The target is a Crinkler effector protein N-terminal domain-containing protein from Glomeromycetes.

Target sequence: MSVVISGTPIALFCLVRESKAPFKITLGRDNDVSDFKKIIKNEKPNDFAKIDIDNIKLWKLNEPVSSENIEELREITLQDNENVTLLIETNDIVDYWTEDQTPLKKSIHVIVELPGK

Starting nanobody, numbered sequentially along the chain: QVQLVESGGGLVQAGGSLRLSCAASGSIFSTSMMGWYRQAPGKQRELVAAITPGGYPFYADSVKGRFTISRDNAKNTVYLQMNSLKPGDTAVYYCNLDDQSGFSDEQYWGQGTQVTVSS

Structure prediction before any mutation:
Amino acid sequence: MSVVISGTPIALFCLVRESKAPFKITLGRDNDVSDFKKIIKNEKPNDFAKIDIDNIKLWKLNEPVSSENIEELREITLQDNENVTLLIETNDIVDYWTEDQTPLKKSIHVIVELPGK
Amino acid sequence: QVQLVESGGGLVQAGGSLRLSCAASGSIFSTSMMGWYRQAPGKQRELVAAITPGGYPFYADSVKGRFTISRDNAKNTVYLQMNSLKPGDTAVYYCNLDDQSGFSDEQYWGQGTQVTVSS
């Protein structure tokens, strides 16, 4: 599926829970969360090849977690946790990161939750 | 260490076409976002087009429909096909490599190639 990056570019560091390493996704603030999921799958095809994109959940860390503290994310509870916000597929990226926000460098901004976790 | 070598610039009449190429050395091309920027005299450097490692393009509004960015990961090369060129496209065009792996903030720039569009 072809997605065109639209709007002001933003780079977000993503981590699949219990994953070995984060990865960076660049997309536009006018893209929606559905686009974000498609971009993730296309940019990391070996990691997501057999996963239905509709079953992935993306969570914004309301306070990004420094690369030095990634281990804190291994046991984070996503449900009913005021420190994370579920990204809704029909919302735009700008609804979560405004035009004047620059995400902190060397920090995790998004947790990727795979089905059955 | 990454080196970027641009080619394909030159002088062309308005309405004409040019194809820019940028070959990258090293192993990180396939995981990098590749981009073309341009800078005209007296102006700030501006993003013209970019393409993600997986092939998703972005274009500045001023070039949409006229320019096409593409990449060949096997050859470590990014291309910019520039059609329907206008005098306002005259600038030095720079290749950019932005490493998308891990927490990298590394960016690399080419030396630039001059594009001049005569009226």

All structures and binding effects here came from computation, not measurement.

Round 1 made the mutation F58W in the binder's CDR2. The starting design could not be placed reliably on the target, so F58 had no known partners. With F58W in place, the binder was predicted to bind better, and this became the running best. W58 lay against target I5 and P9 and hydrogen-bonded to the backbone of G7. Tryptophan's broader ring and its NH donor, which phenylalanine lacks, probably helped anchor the loop.

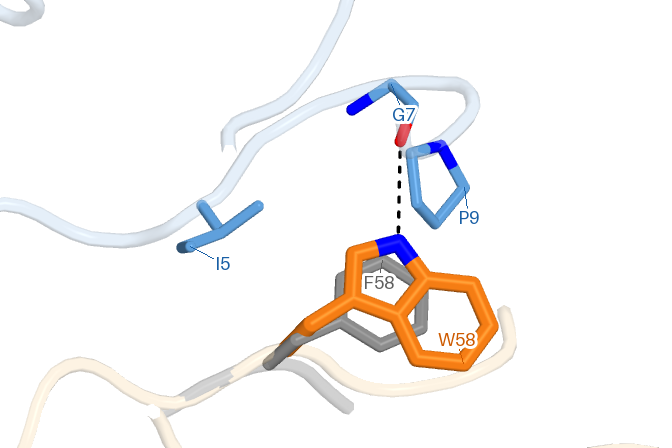
F58W beside target I5, G7 and P9, with the old side chain gray, the new one orange and target residues blue. In every panel, a dashed line is a polar contact in that particular model; a bond that most other predictions lack is treated as absent in the text.

Round 2 combined P57I in CDR2 with Q100Y and D105W in CDR3. Binder P57 had shared a backbone hydrogen bond with target I5, Q100 had touched target K24 and hydrogen-bonded to T26, and D105 had grazed target K105 and K106. Were these adopted, the model indicated, the target would be held more weakly. No dependable pose emerged, and no single mutation could be blamed.

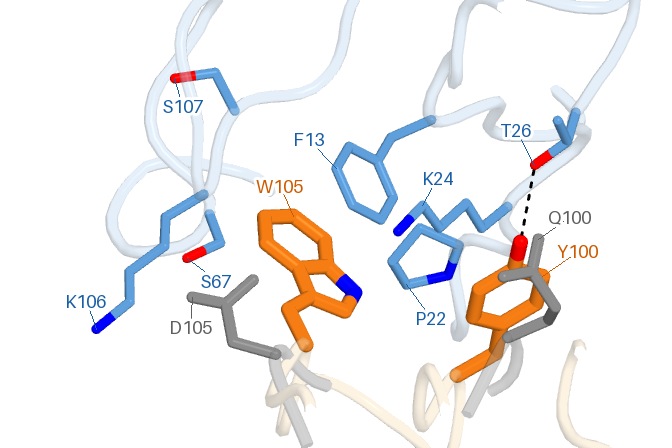
Q100Y and D105W near target F13, K24, T26 and K106.

Round 3 tried G55R, where the CDR2 glycine had just brushed target E43. The model reported essentially unaltered binding, and the mutation was not kept. R55 found no lasting partner, and binder T52 lost contact with target I5. The added charge apparently went unused.

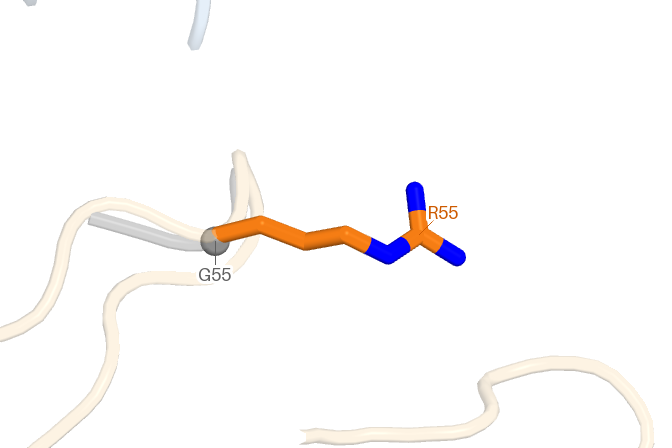
G55R, with no target residue close enough to be drawn.

Round 4 tested S104D in CDR3, where the serine had lightly touched target K24. With S104D in place, the binder was expected to bind about the same, so the running best stood. D104 made no persistent contact, suggesting that nearby lysines do not guarantee an acid a salt bridge.

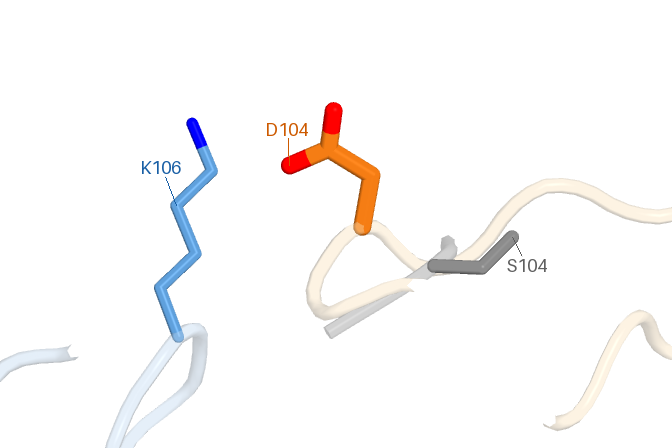
S104D near target K106, with the old binder laid onto the new pose.

Round 5 brought D98R, D99Q and F103L into CDR3. Binder D98 had formed a salt bridge with target K24, which D99 grazed, while F103 had nestled among target F13, P22, S67, I70, K106, S107 and I108. Had these been adopted, the predicted hold would have been far weaker. The binder no longer docked reliably. Reversing a charge beside a lysine and shrinking a well-surrounded ring were both plausible causes.

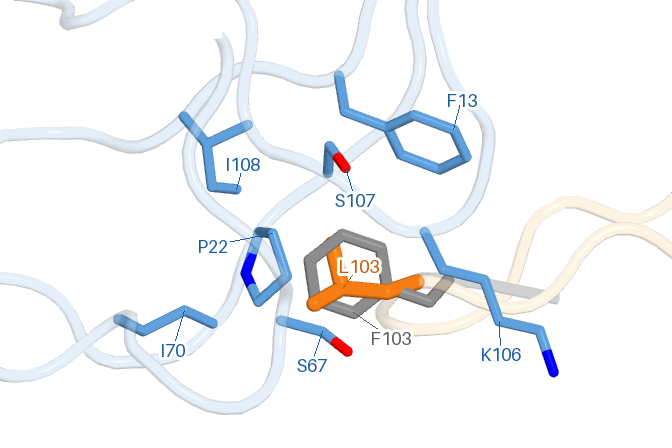
F103L among target F13, P22, S67 and I108, with the variant laid onto the earlier design's pose.

Round 6 made Y56D in CDR2, where the tyrosine had rested against target M1, V3, I5, I39 and N42. The model returned greatly improved binding, making this the running best. D56 kept all those neighbors except M1 and added hydrogen bonds to target N42 and the backbone of V3. Binder P57 gained contact with target V4, although binder T52 let go of target I5 and E43, and binder G54 of target N42. A short hydrogen-bond acceptor seemed to suit this site better than a bulky ring.

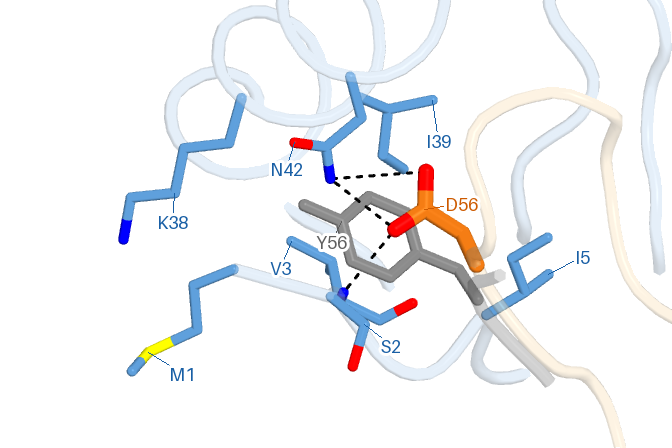
Y56D among target M1, V3, I5, I39 and N42.

Round 7 tested P57T alone. The proline had leaned on target V4 and shared a backbone hydrogen bond with I5. With P57T in place, the binder was predicted to bind far worse. Unlike proline, threonine has a backbone NH, and T57 paired with the backbones of both target V3 and I5. Binder F103 also reached target S107 and I108, but contact with target V4 was lost, as was that of binder Q100 with target K24. In this setting, the losses may have outweighed the gains.

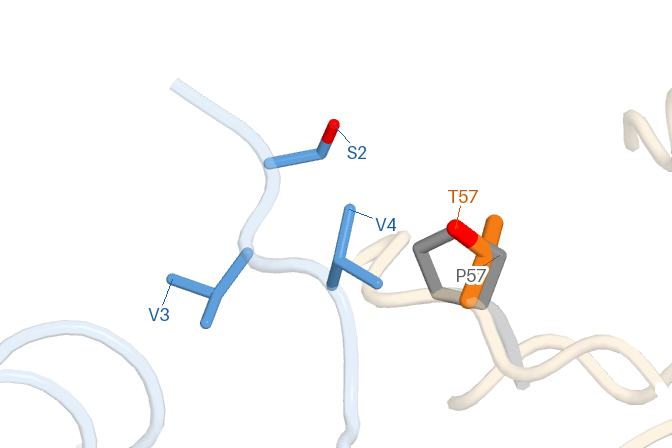
P57T beside target S2, V3 and V4.

Round 8 combined P53V, D56Y and P57T in CDR2. Binder P53 had touched target E43, D56 had hydrogen-bonded to target V3 and N42, and P57 had met target V4 and I5. Were the set adopted, the target would be held far more weakly, according to the model. No trustworthy pose remained. Undoing round 6 probably contributed, though its share could not be separated.

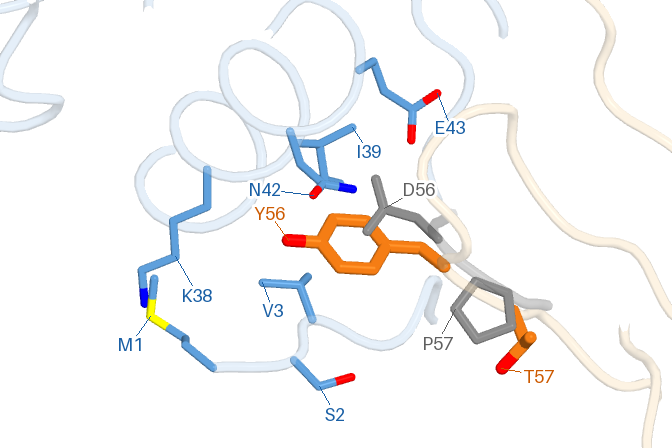
D56Y and P57T near target V3, I39, N42 and E43.

Round 9 tried G55Q, at a glycine that now grazed target S2. The computed result was severely impaired binding. The binder could not be placed with confidence, and the contacts did not explain why. Since arginine had been tolerated here, a simple need for glycine seemed unlikely.

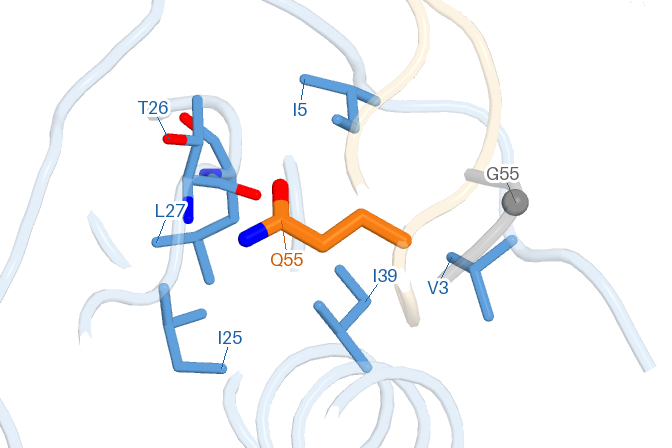
G55Q near target V3, I5, T26 and I39, with the variant laid onto the earlier design's pose.

Round 10 joined P57A, G102D and F103L. Binder P57 had met target V4 and I5, G102 had skimmed target F13, and F103 had sat against target F13, P22, S67 and K106. With these in place, the binder was expected to bind much worse. A57 paired with the backbones of target V3 and I5 but lost V4, D102 still only skimmed target F13, and L103 lost target K106. Poorer packing at either 57 or 103 could have been responsible.

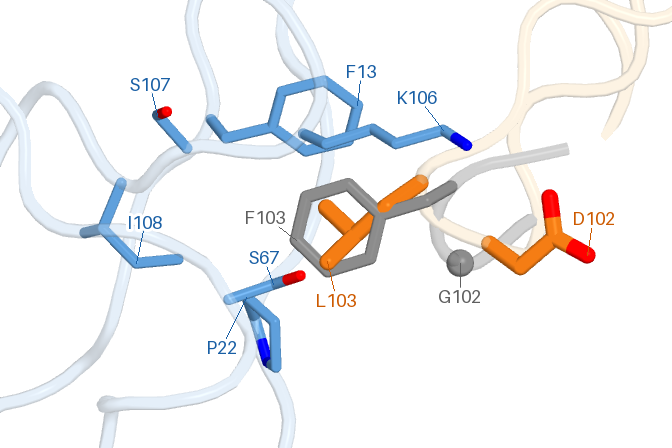
F103L and G102D near target F13, P22, S67 and K106.

Round 11 made P53R, where the proline had rested on target E43. Were it adopted, the predicted hold would be about equally tight, and it was not carried forward. R53 kept the contact and added a salt bridge to E43. The ion pair may only have repaid the cost of shedding water and ordering a flexible side chain.

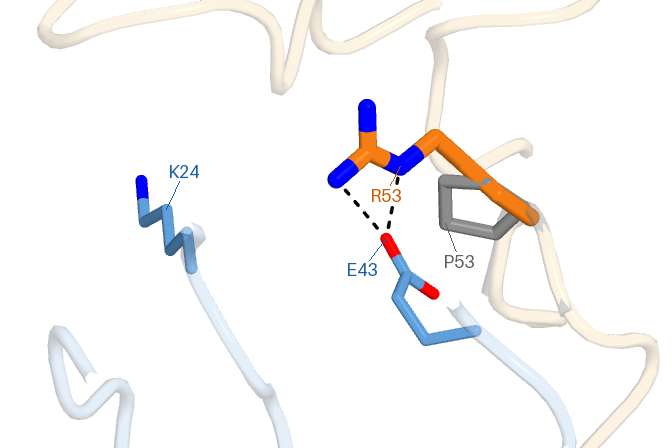
P53R near target K24 and E43.

Round 12 changed CDR2 with P53I, G54F and D56G. Binder P53 had touched target E43, the G54 backbone had hydrogen-bonded to that glutamate, and D56 had bonded to target V3 and N42. The model reported greatly impaired binding. No reliable pose was found. Removing the aspartate's side chain or crowding the turn at 54 might each have unsettled the loop.

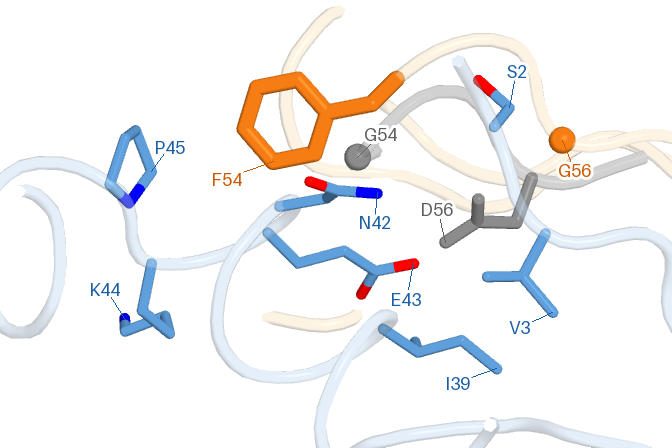
D56G and G54F near target V3, I39, N42 and E43.

Round 13 tested M33S in CDR1, where methionine had lain against target T26. With M33S in place, the binder was predicted to bind far worse. It lost its defined placement, suggesting that the long, nonpolar methionine supplied packing that serine could not.

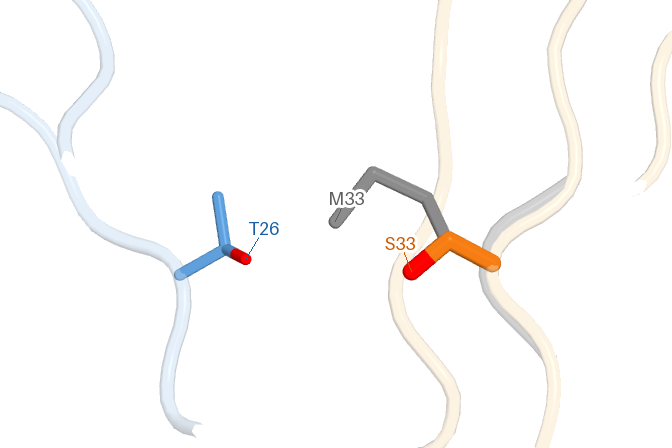
M33S beside target T26, with the variant laid onto the earlier design's pose.

Round 14 combined G55R, P57T and Q100Y. Binder G55 had grazed target S2, P57 had met target V4 and I5, and Q100 had touched target K24. Were these adopted, the model indicated, the target would be held more tightly, and all three entered the running best. R55 still only grazed target S2, while T57 paired with the backbones of target V3 and I5. Y100 lay against target K24 and E43 and hydrogen-bonded to T26. Binder D98 regained its salt bridge with target K24, and binder F103 reached target S107 and I108. Each mutation had appeared earlier without a predicted benefit, so the gain probably depended on context and could not be credited to any one.

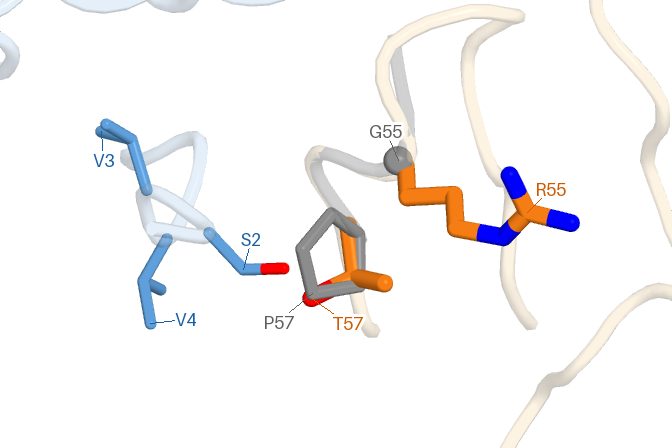
P57T and G55R beside target S2, V3 and V4.

Round 15 brought T57V, W58S and F103L. Binder T57 had paired with target V3 and I5, and W58 had engaged target I5, G7 and P9. Binder F103 had filled the site around target F13, P22, S67 and K106 to I108, with a backbone hydrogen bond to K106. The computed outcome was severely impaired binding. No convincing pose survived, plausibly because aromatic anchors were removed from both loops.

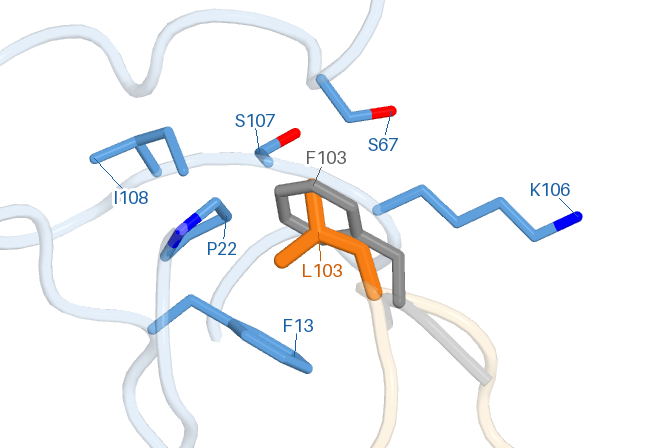
F103L among target F13, P22, S67 and I108.

Round 16 made F103Q alone, replacing the ring that sat among target F13, P22, S67 and K106 to I108. With F103Q in place, the binder was expected to bind far worse. Q103 merely brushed target S67. This isolated position 103 and suggested that a flexible, polar amide could not replace a broad hydrophobic face.

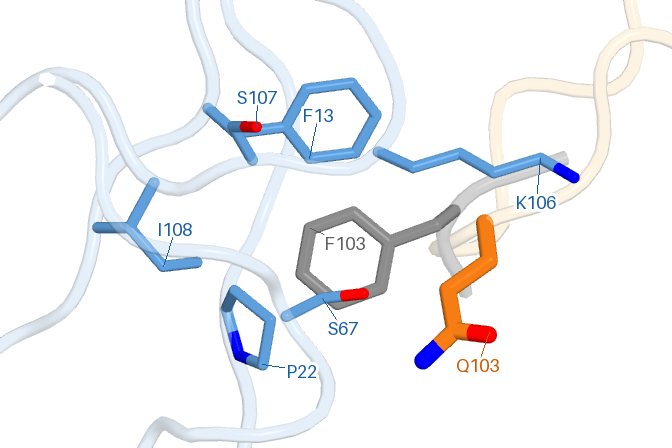
F103Q among target F13, P22, S67 and K106.

Round 17 combined M33D, D98Q and F103L. Binder M33 had touched target T26, D98 had paired with target K24, and F103 had occupied its site beside target F13. Had these been adopted, the modelled hold would have been far weaker. D33 formed a salt bridge with target K24 and a hydrogen bond to T26, but Q98 had no steady partner, and L103 lost target S107, I108 and the hydrogen bond to K106. Binder Y100 gained target A11 and F13 while losing its bond to T26, and binder D105 met target K105. The new contacts apparently did not make up for those displaced.

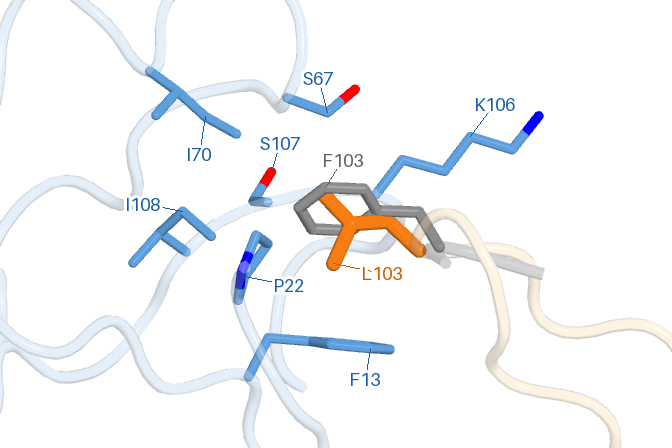
F103L among target F13, P22, S67, I70 and K106.

Round 18 tested D56L. The aspartate had fitted among target V3, I5, I39 and N42, hydrogen-bonding to V3 and N42. The model returned greatly impaired binding. L56 still touched target I5, I39 and N42 but made neither bond. Binder T57 lost its backbone pairing, and binder P53 left target E43. Binder T52, G54 and D105 picked up target E43, N42 and K105, respectively. Because leucine is close to aspartate in size, the carboxylate was probably what held CDR2 in register.

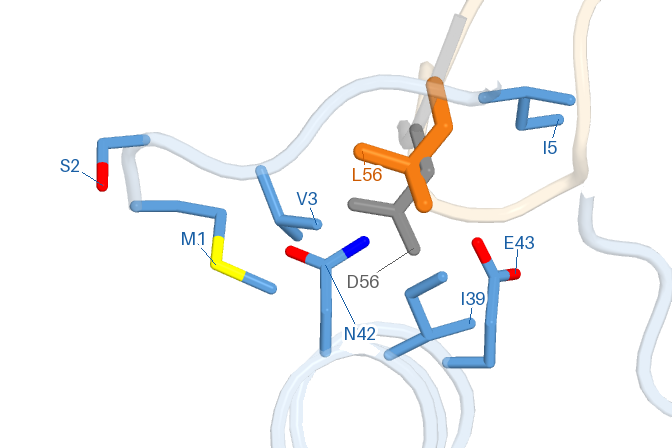
D56L among target V3, I5, I39 and N42.

Round 19 made Y100F, removing the hydroxyl from a tyrosine that had touched target K24 and E43 and hydrogen-bonded to T26. With Y100F in place, the binder was predicted to bind far worse. F100 retained only target K24, and binder F103 lost its backbone bond to target K106. The hydroxyl likely helped position CDR3 beyond its own immediate contact.

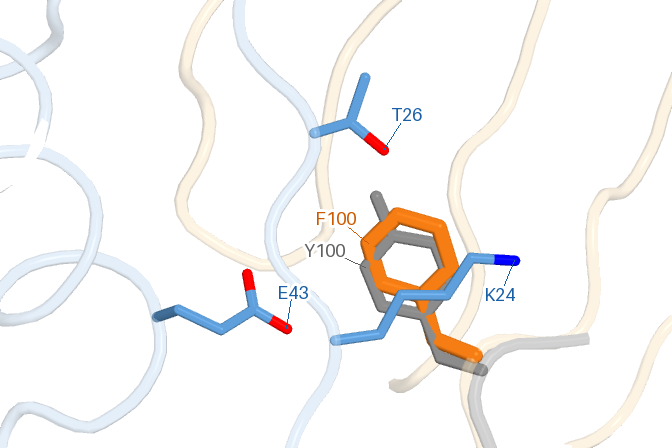
Y100F near target K24, T26 and E43.

The overall best was the round 14 design, carrying G55R, Y56D, P57T, F58W and Q100Y. It was predicted to bind far better than the start, with a confidently modelled interface.

Final sequence: QVQLVESGGGLVQAGGSLRLSCAASGSIFSTSMMGWYRQAPGKQRELVAAITPGRDTWYADSVKGRFTISRDNAKNTVYLQMNSLKPGDTAVYYCNLDDYSGFSDEQYWGQGTQVTVSS

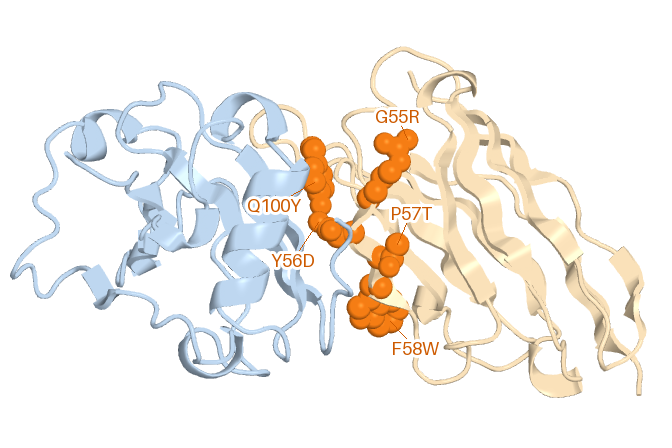
The final complex, with the target pale blue, the binder pale orange and side chains that differ from the start as orange spheres.

The predictions favored a binder whose CDR2 ran along the target's N-terminal segment. This called for a short acceptor, aspartate, at binder 56 for target V3 and N42, and tryptophan at 58 for target I5, G7 and P9. Threonine at 57 provided backbone pairing but was favored only alongside R55 and Y100. Binder P53 and G54 met target E43.

Elsewhere, the predictions favored phenylalanine at binder 103 for the site around target F13 and P22, tyrosine with its hydroxyl at 100 for target K24, T26 and E43, and methionine at 33 against target T26. The best design also kept an acid at 98 opposite target K24, though that was never tested alone. The changes to avoid were leucine or a return to tyrosine at 56, glutamine at 55 or 103, serine at 33 and phenylalanine at 100. Every combination containing leucine at 103 also fared poorly, and adding a lone charge at 53, 55 or 104 brought no predicted gain.